The surface this antibody Fv covers is a stretch of β-strands and neighbouring loops on a lipocalin-like domain-containing protein from Pedobacter. Structures and outcomes alike are computed rather than measured, with each design judged at its predicted interface.

Target: MAFVALLFIACNGISQNNITGTYVNHASSEFSVADDTLIVEHDKDHNYLIHRTTKFQVIDEAGKKGRPQHETEEWKAVFDEGSQSMTENRKGRIISFDLTKGILTLENSTYQRIN

Starting design: VH: QVQLVQSGAEVKKPGSSVKVSCKASGGTFRNYAFSWVRQAPGQGLEWMGGIIPLTGIANYAQKFQGRVTITADESTSTAYMELSSLRSEDTAVYYCARMEQGYLYFEFWGQGTLVTVSS VL: DIVMTQSPDSLAVSLGERATINCKSSQSLFDLDNFAHALAWYQQKPGQPPKLLIYWASTRASGVPDRFSGSGSGTDFTLTISSLQAEDVAVYYCQQHLELPATFGQGTKVEIK

In silico complex, binder last:
Amino acid sequence: MAFVALLFIACNGISQNNITGTYVNHASSEFSVADDTLIVEHDKDHNYLIHRTTKFQVIDEAGKKGRPQHETEEWKAVFDEGSQSMTENRKGRIISFDLTKGILTLENSTYQRIN
Amino acid sequence: QVQLVQSGAEVKKPGSSVKVSCKASGGTFRNYAFSWVRQAPGQGLEWMGGIIPLTGIANYAQKFQGRVTITADESTSTAYMELSSLRSEDTAVYYCARMEQGYLYFEFWGQGTLVTVSS
Amino acid sequence: DIVMTQSPDSLAVSLGERATINCKSSQSLFDLDNFAHALAWYQQKPGQPPKLLIYWASTRASGVPDRFSGSGSGTDFTLTISSLQAEDVAVYYCQQHLELPATFGQGTKVEIK
Repeated sequence: MAFVALLFIACNGISQNNITGTYVNHASSEFSVADDTLIVEHDKDHNYLIHRTTKFQVIDEAGKKGRPQHETEEWKAVFDEGSQSMTENRKGRIISFDLTKGILTLENSTYQRIN
Repeated sequence: QVQLVQSGAEVKKPGSSVKVSCKASGGTFRNYAFSWVRQAPGQGLEWMGGIIPLTGIANYAQKFQGRVTITADESTSTAYMELSSLRSEDTAVYYCARMEQGYLYFEFWGQGTLVTVSS
Repeated sequence: DIVMTQSPDSLAVSLGERATINCKSSQSLFDLDNFAHALAWYQQKPGQPPKLLIYWASTRASGVPDRFSGSGSGTDFTLTISSLQAEDVAVYYCQQHLELPATFGQGTKVEIK
């Protein structure tokens, strides 16, 4: 039993249920401060919905933060079993997951799972 | 030096299919995305779809969904576009273009492939 | 899909004079990931593929002469050729690169007056 179970675990990689959740990133530069939230929700088959909320403040030349602003985006994404990654439909960007660290990577940006 | 070299001109009958190739050199093929953009005679530019070779996943403009298939072969560094059920309005120059993943502007273009659809 | 509209459809300008092409998008092109407007300009000469001139509304691509500049924000953008040269006779296209599907303006033909 354990030997057969280990073989199936080793062959399957990331399961669809393991990647849903809320992933957050905090970023700053000399021009802005942003908190970005990705909520990954399973739709059907290999299709996922990703709800993005970005809360940000623009920084002026004097270093003063402007008004808090927010924007939302809705993405569709397709999980690919072969590469163990998603491609989101808005820009065609690749999303990967490290479930042991609870990390979502959108190209070069990392998001930490909070739930 | 980045180069995109496309297959030669083709003359096709209505109802047939065409497959155009785009061989890429310069850089690591799987690290990029490739798009196909067509231009009918005297007309503007129309994005048809693209592919990310790393995943093999393609995206298509809704107008071409069901008629176009975009693929990539990493071993030959070649992207392909196949358009089926050809009609006379599919007469166009077909361009391949390379972009960085996640960026949708086209810095490098192939020379174009004229596909003529006539009865 | 984001609709891109250029004006004018054609433009005749004397050598050495300024050429101005306008482009309007059906929605804002502001990109939250790059904090810039996702608008590109291309030049296309007969029998040639398009050549990228400008991206992110105002960034010149490598090797593009300083006489080409892009400006604008939100939904309204402009390509300016500060001193038209003979080799600048071409069709110019704007393109939004914010989201799929990539969409282009209908083109503006620039000629010598």

HC and LC mark the binder's heavy and light chains, each numbered sequentially rather than by an antibody scheme. The baseline is the best design so far, and each round is built on it.

## Round 1: HC I52L/HC L104F/LC D31S

HC Ile52 in CDR-H2 rests on target Gly92 and Ile94. HC Leu104 in CDR-H3 lies against target Lys91, which also forms a salt bridge with LC Asp31 in CDR-L1. Together, the edits are predicted to weaken binding greatly. No reliable pose emerges. Losing a charge partner for Lys91 while reshaping the nearby packing may be too much at once.

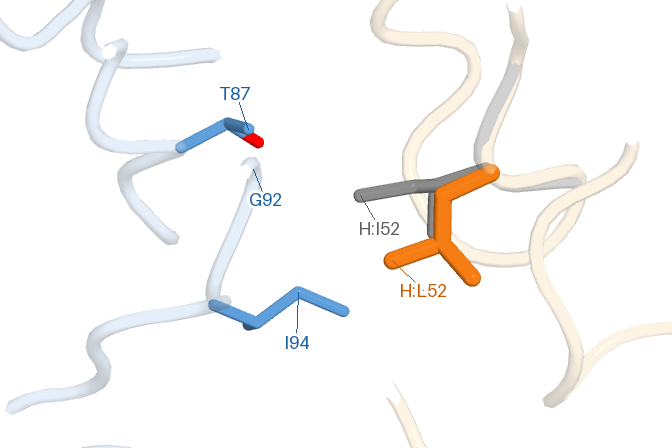
HC I52L laid onto the earlier pose near target Thr87, Gly92 and Ile94, with the old side chain gray, the new one orange and target residues blue. These views use one predicted model apiece and draw its polar contacts as dashes; the description keeps to bonds found in a majority of the models.

## Round 2: LC L98E

LC Leu98 in CDR-L3 only grazes target Arg90 and Lys91. Computed binding is tighter, and this becomes the baseline. Glu98 forms salt bridges with those residues, and LC Leu32 picks up target Thr54. A carboxylate probably suits this positively charged loop better than a loosely packed hydrocarbon does.

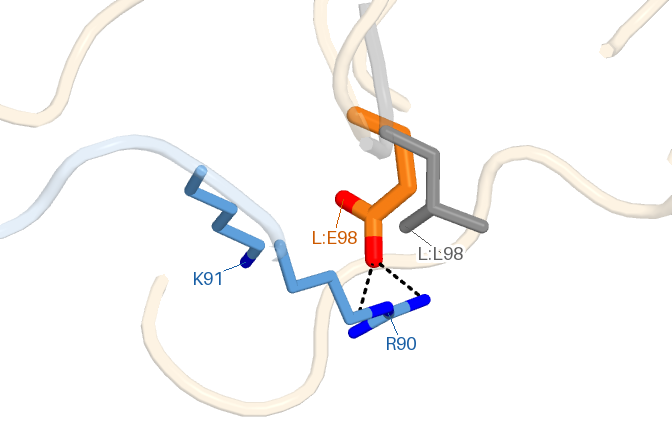
LC L98E with target Arg90 and Lys91.

## Round 3: HC Q101F/LC L32I/LC E98D

HC Gln101 packs against target Ile94, LC Leu32 against target Thr54, Phe56 and Glu71, and LC Glu98 pairs with target Arg90 and Lys91. In the model, association deteriorates, so the baseline stays.

The new residues keep those partners, and Asp98 adds a hydrogen bond to the Lys91 backbone. However, HC Thr55 loses its hydrogen bond to target Thr87, HC Ile57 leaves target Val78, and LC Asp33 nears the like-charged target Glu73. The cost may lie in these indirect changes.

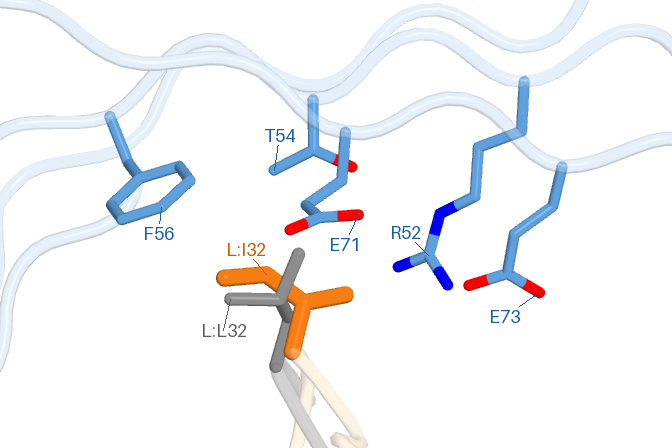
LC L32I with target Arg52, Thr54, Phe56, Glu71 and Glu73.

## Round 4: HC I52L/HC T55S/LC E99L

HC Ile52 touches target Ile94, HC Thr55 hydrogen-bonds to target Thr87, and LC Glu99 forms a salt bridge with target Arg90. By the model's reckoning, this variant is a far weaker binder, with no dependable pose. Leucine cannot replace the Glu99 charge, which is one plausible cause. I52L also appears in round 1, but is never tested alone.

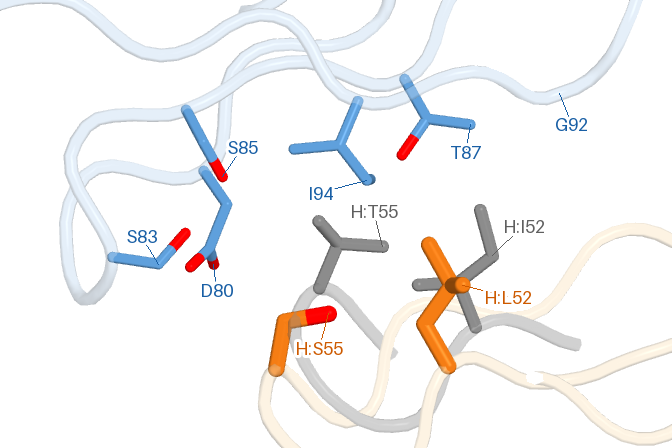
HC T55S/HC I52L with target Asp80, Ser83, Ser85, Thr87, Gly92 and Ile94.

## Round 5: HC T55D/HC L104R/LC E98Q

Here HC Thr55 bonds to target Thr87, HC Leu104 leans on target Lys91, and LC Glu98 pairs with target Arg90 and Lys91. Predicted affinity falls sharply, and the pose is again too uncertain to read. Neutralizing Glu98 and adding an arginine near Lys91 would both be expected to work against binding to a basic loop.

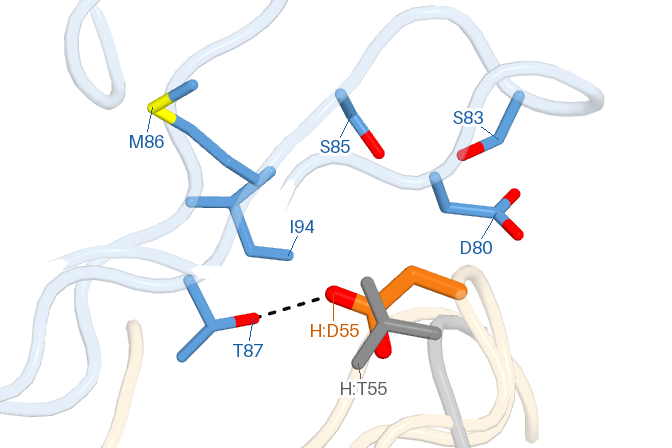
HC T55D with target Asp80, Ser83, Ser85, Met86, Thr87 and Ile94.

## Round 6: HC T55R/LC L100H

HC Thr55 hydrogen-bonds to target Thr87. LC Leu100 packs on target Arg90 and Lys91 and makes a backbone-to-backbone hydrogen bond with Arg90. The predicted outcome is a large loss of binding.

His100 keeps the leucine's contacts, but Arg55 gives up Thr87 and only brushes target Ser83 and Ile94. The pose shifts, and HC Ile57 and Gln101 lose target Val78 and Ile94, respectively. Arginine may be too long for this spot, though the histidine could contribute.

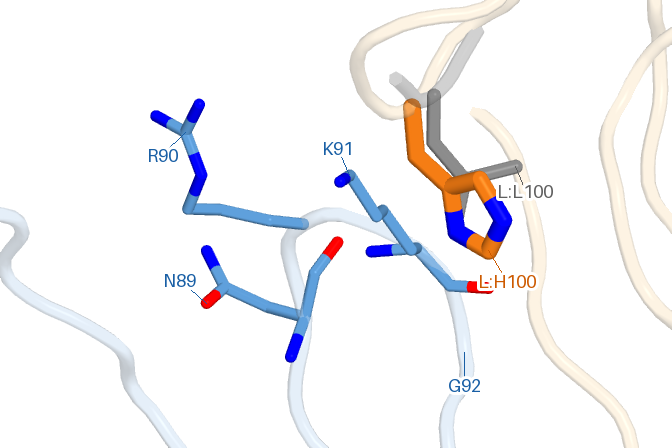
LC L100H with target Asn89, Arg90, Lys91 and Gly92.

## Round 7: HC L104M

HC Leu104 sits against target Lys91. The edit weakens modelled binding. Met104 finds no lasting contact, the bond from HC Thr55 to target Thr87 disappears, and HC Ile57 leaves target Val78. The flexible methionine seems to fit less well than leucine, with effects reaching CDR-H2.

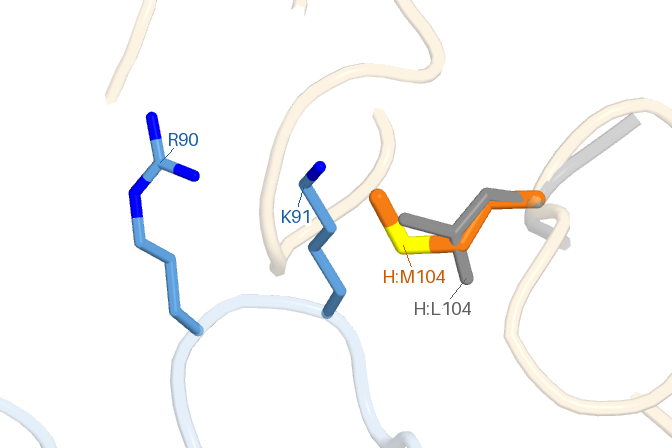
HC L104M with target Arg90 and Lys91.

## Round 8: HC G102W/HC L104E/LC E98D

HC Gly102 skims target Lys91, Gly92, Arg93 and Glu107, HC Leu104 contacts Lys91, and LC Glu98 pairs with Arg90 and Lys91. Computed binding is weaker.

Trp102 reaches target Glu107, but Glu104 makes no stable contact, and the shorter Asp98 keeps only Arg90. HC Thr55 again loses its hydrogen bond. An acid near Lys91 apparently needs the right geometry to pair with it.

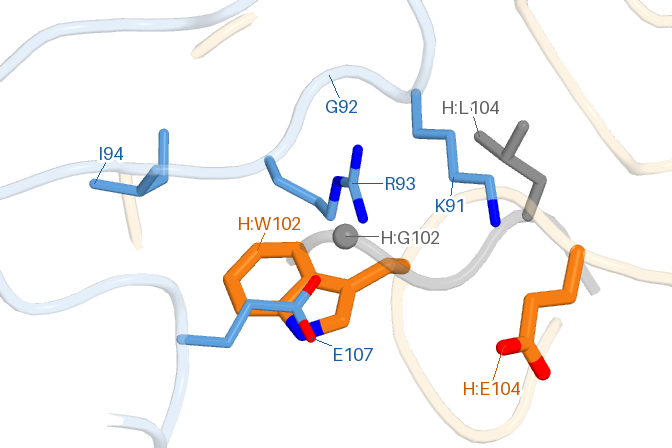
HC G102W/HC L104E with target Lys91, Gly92, Arg93, Ile94 and Glu107.

## Round 9: HC I57T

HC Ile57 in CDR-H2 covers target Val78 and Thr87. With this edit, predicted association seems to hold, and the baseline is unchanged. Thr57 keeps Thr87 but lets go of Val78, suggesting that the Val78 contact matters little.

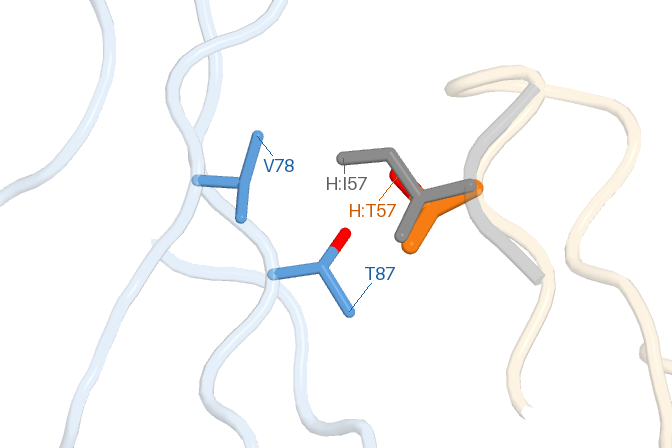
HC I57T with target Val78 and Thr87.

## Round 10: HC Q101P/LC L32I

HC Gln101 rests on target Ile94, and LC Leu32 on target Thr54, Phe56 and Glu71. The model rates this variant a far stronger binder, and it becomes the baseline.

Pro101 stays on Ile94, while Ile32 keeps just Phe56. HC Gly102 gains a backbone-to-backbone hydrogen bond with target Gly92, HC Tyr103 reaches target Glu107, and HC Thr55 meets target Ser85. Proline may hold CDR-H3 in a shape that fits the strand, though neither edit is tested alone.

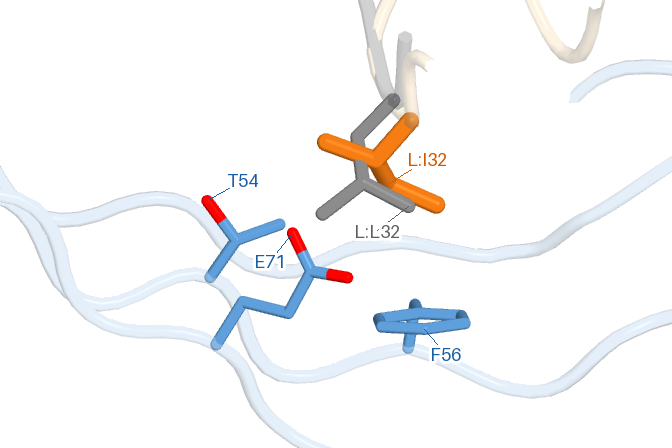
LC L32I with target Thr54, Phe56 and Glu71.

## Round 11: HC L54Y/LC L100F

HC Leu54 touches target Ser83, while LC Leu100 lies on target Arg90 and Lys91. Relative to the baseline, expected affinity is lowered.

Tyr54 keeps Ser83, and Phe100 retains the backbone bond to Arg90 while spreading onto target Asn89 and Gly92. Meanwhile, HC Thr55 loses target Ser85 and HC Tyr103 loses target Glu107. The larger rings may gain surface at the expense of the heavy chain's fit.

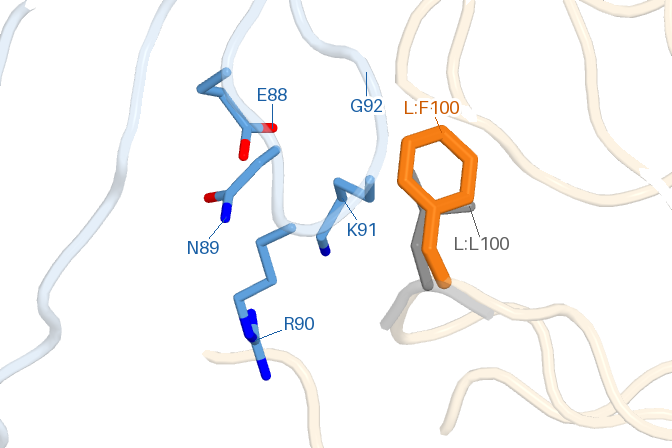
LC L100F with target Glu88, Asn89, Arg90, Lys91 and Gly92.

## Round 12: HC L104Y

HC Leu104 packs against target Lys91. The computed result is a large loss of binding. Tyr104 hardly reaches Lys91, HC Leu54 leaves target Ser83, and HC Thr55 loses both target Ser85 and its bond to Thr87. The bulky ring probably unseats the heavy chain.

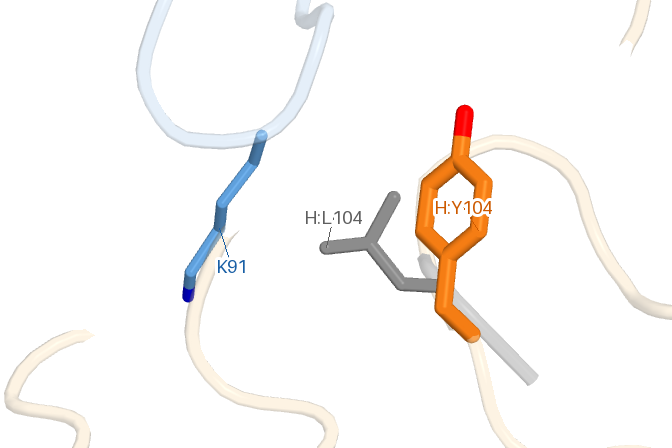
HC L104Y with target Lys91.

## Round 13: HC I52T/HC I57T/HC Y103K

HC Ile52 contacts target Ile94, HC Ile57 target Val78 and Thr87, and HC Tyr103 target Glu107. The edits strengthen predicted binding and are carried forward as the baseline.

Thr52 spans target Thr87 and Ile94, Thr57 stays on Thr87, and HC Thr55 adds target Met86. Lys103 scarcely meets Glu107, and LC Asp33 nears target Glu73, a like charge. Smaller side chains may let CDR-H2 settle against the strand, although I57T alone changed little in round 9.

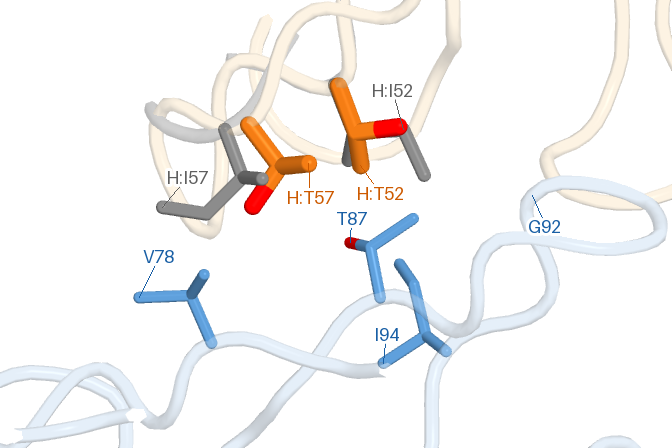
HC I52T/HC I57T with target Val78, Thr87, Gly92 and Ile94.

## Round 14: LC F35Y

LC Phe35 in CDR-L1 lies against target Phe31 and Val58. Computed binding is essentially unaltered, so the baseline stays. Tyr35 keeps Phe31 and drops Val58, suggesting that either ring serves at this hydrophobic patch.

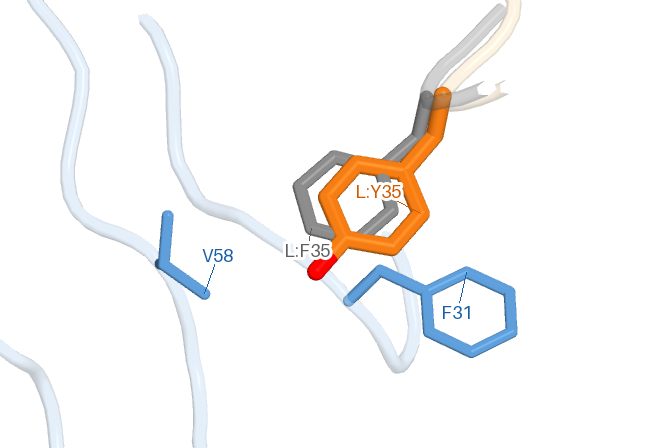
LC F35Y with target Phe31 and Val58.

## Round 15: HC E107D

HC Glu107 in CDR-H3 has no lasting contact with the target. Modelled association holds about level, and the edit is not kept. Asp107 makes no stable contact either, so shortening this side chain probably goes unnoticed at the interface.

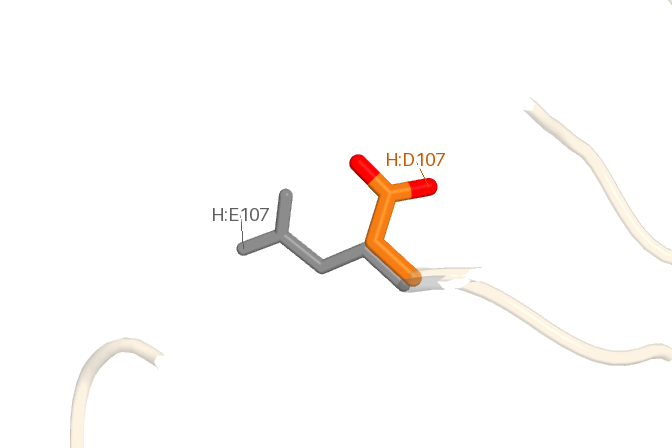
HC E107D, with no target residue close enough to be drawn.

## Round 16: HC L54N/HC L104S/LC I32T

HC Leu54 touches target Ser83 and Ile94, HC Leu104 target Lys91, and LC Ile32 target Phe56. By the model's reckoning, the variant binds about as well as the baseline, which stays.

Asn54 keeps Ile94, Ser104 only grazes Lys91, and Thr32 trades Phe56 for a hydrogen bond with target Glu71. That bond may offset the lost packing, or a small residue at HC 104 may simply be tolerated.

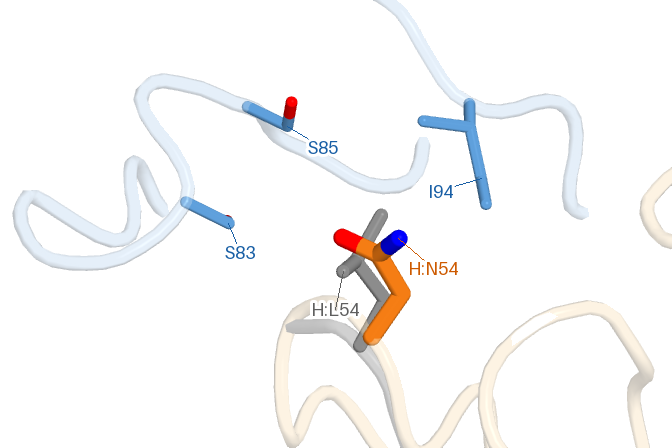
HC L54N with target Ser83, Ser85 and Ile94.

## What this target wants from a binder

The best design is the round 13 baseline, carrying HC I52T/I57T/Q101P/Y103K and LC L32I/L98E. Its interface is modelled with confidence, and it is predicted to bind far better than the start.

Final design: VH: QVQLVQSGAEVKKPGSSVKVSCKASGGTFRNYAFSWVRQAPGQGLEWMGGITPLTGTANYAQKFQGRVTITADESTSTAYMELSSLRSEDTAVYYCARMEPGKLYFEFWGQGTLVTVSS VL: DIVMTQSPDSLAVSLGERATINCKSSQSLFDIDNFAHALAWYQQKPGQPPKLLIYWASTRASGVPDRFSGSGSGTDFTLTISSLQAEDVAVYYCQQHEELPATFGQGTKVEIK

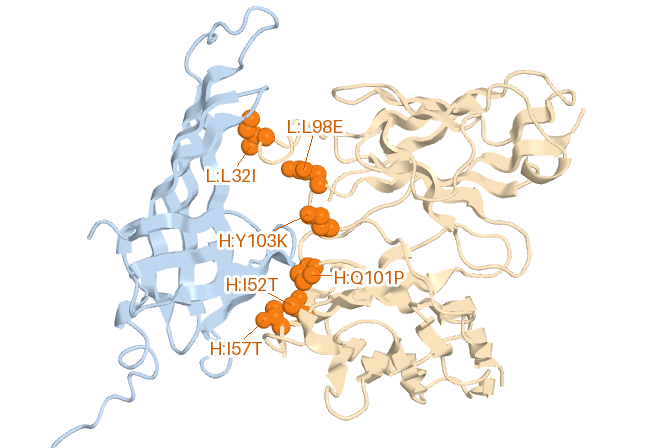
The final complex, with the target pale blue, the binder pale orange and side chains that differ from the start as orange spheres.

The predictions favor an acidic light chain against the target's basic residues. LC Glu98 pairs with Arg90 and Lys91, LC Glu99 with Arg90, LC Asp31 with Lys91, and LC Asp33 with Arg52 and Arg93. Only Glu98's benefit is shown in isolation. LC Leu100 adds packing and a backbone bond, while LC Ile32 and an aromatic ring at LC 35 cover target Phe56 and Phe31, respectively.

On the heavy chain, they favor compact residues along the strands: threonines at HC 52, 55 and 57 around target Thr87, proline at HC 101 on target Ile94, and glycine at HC 102 bonding to target Gly92. The hydrogen bond from HC Thr55 is worth protecting, since its loss repeatedly accompanies weaker predicted binding.

At HC 104, leucine is the safest choice: methionine and especially tyrosine do worse on their own, while serine is tolerated alongside other edits. The predictions also caution against removing light-chain acids, placing a charge at HC 55, or adding bulky rings just to gain surface, though that evidence comes mostly from combined edits.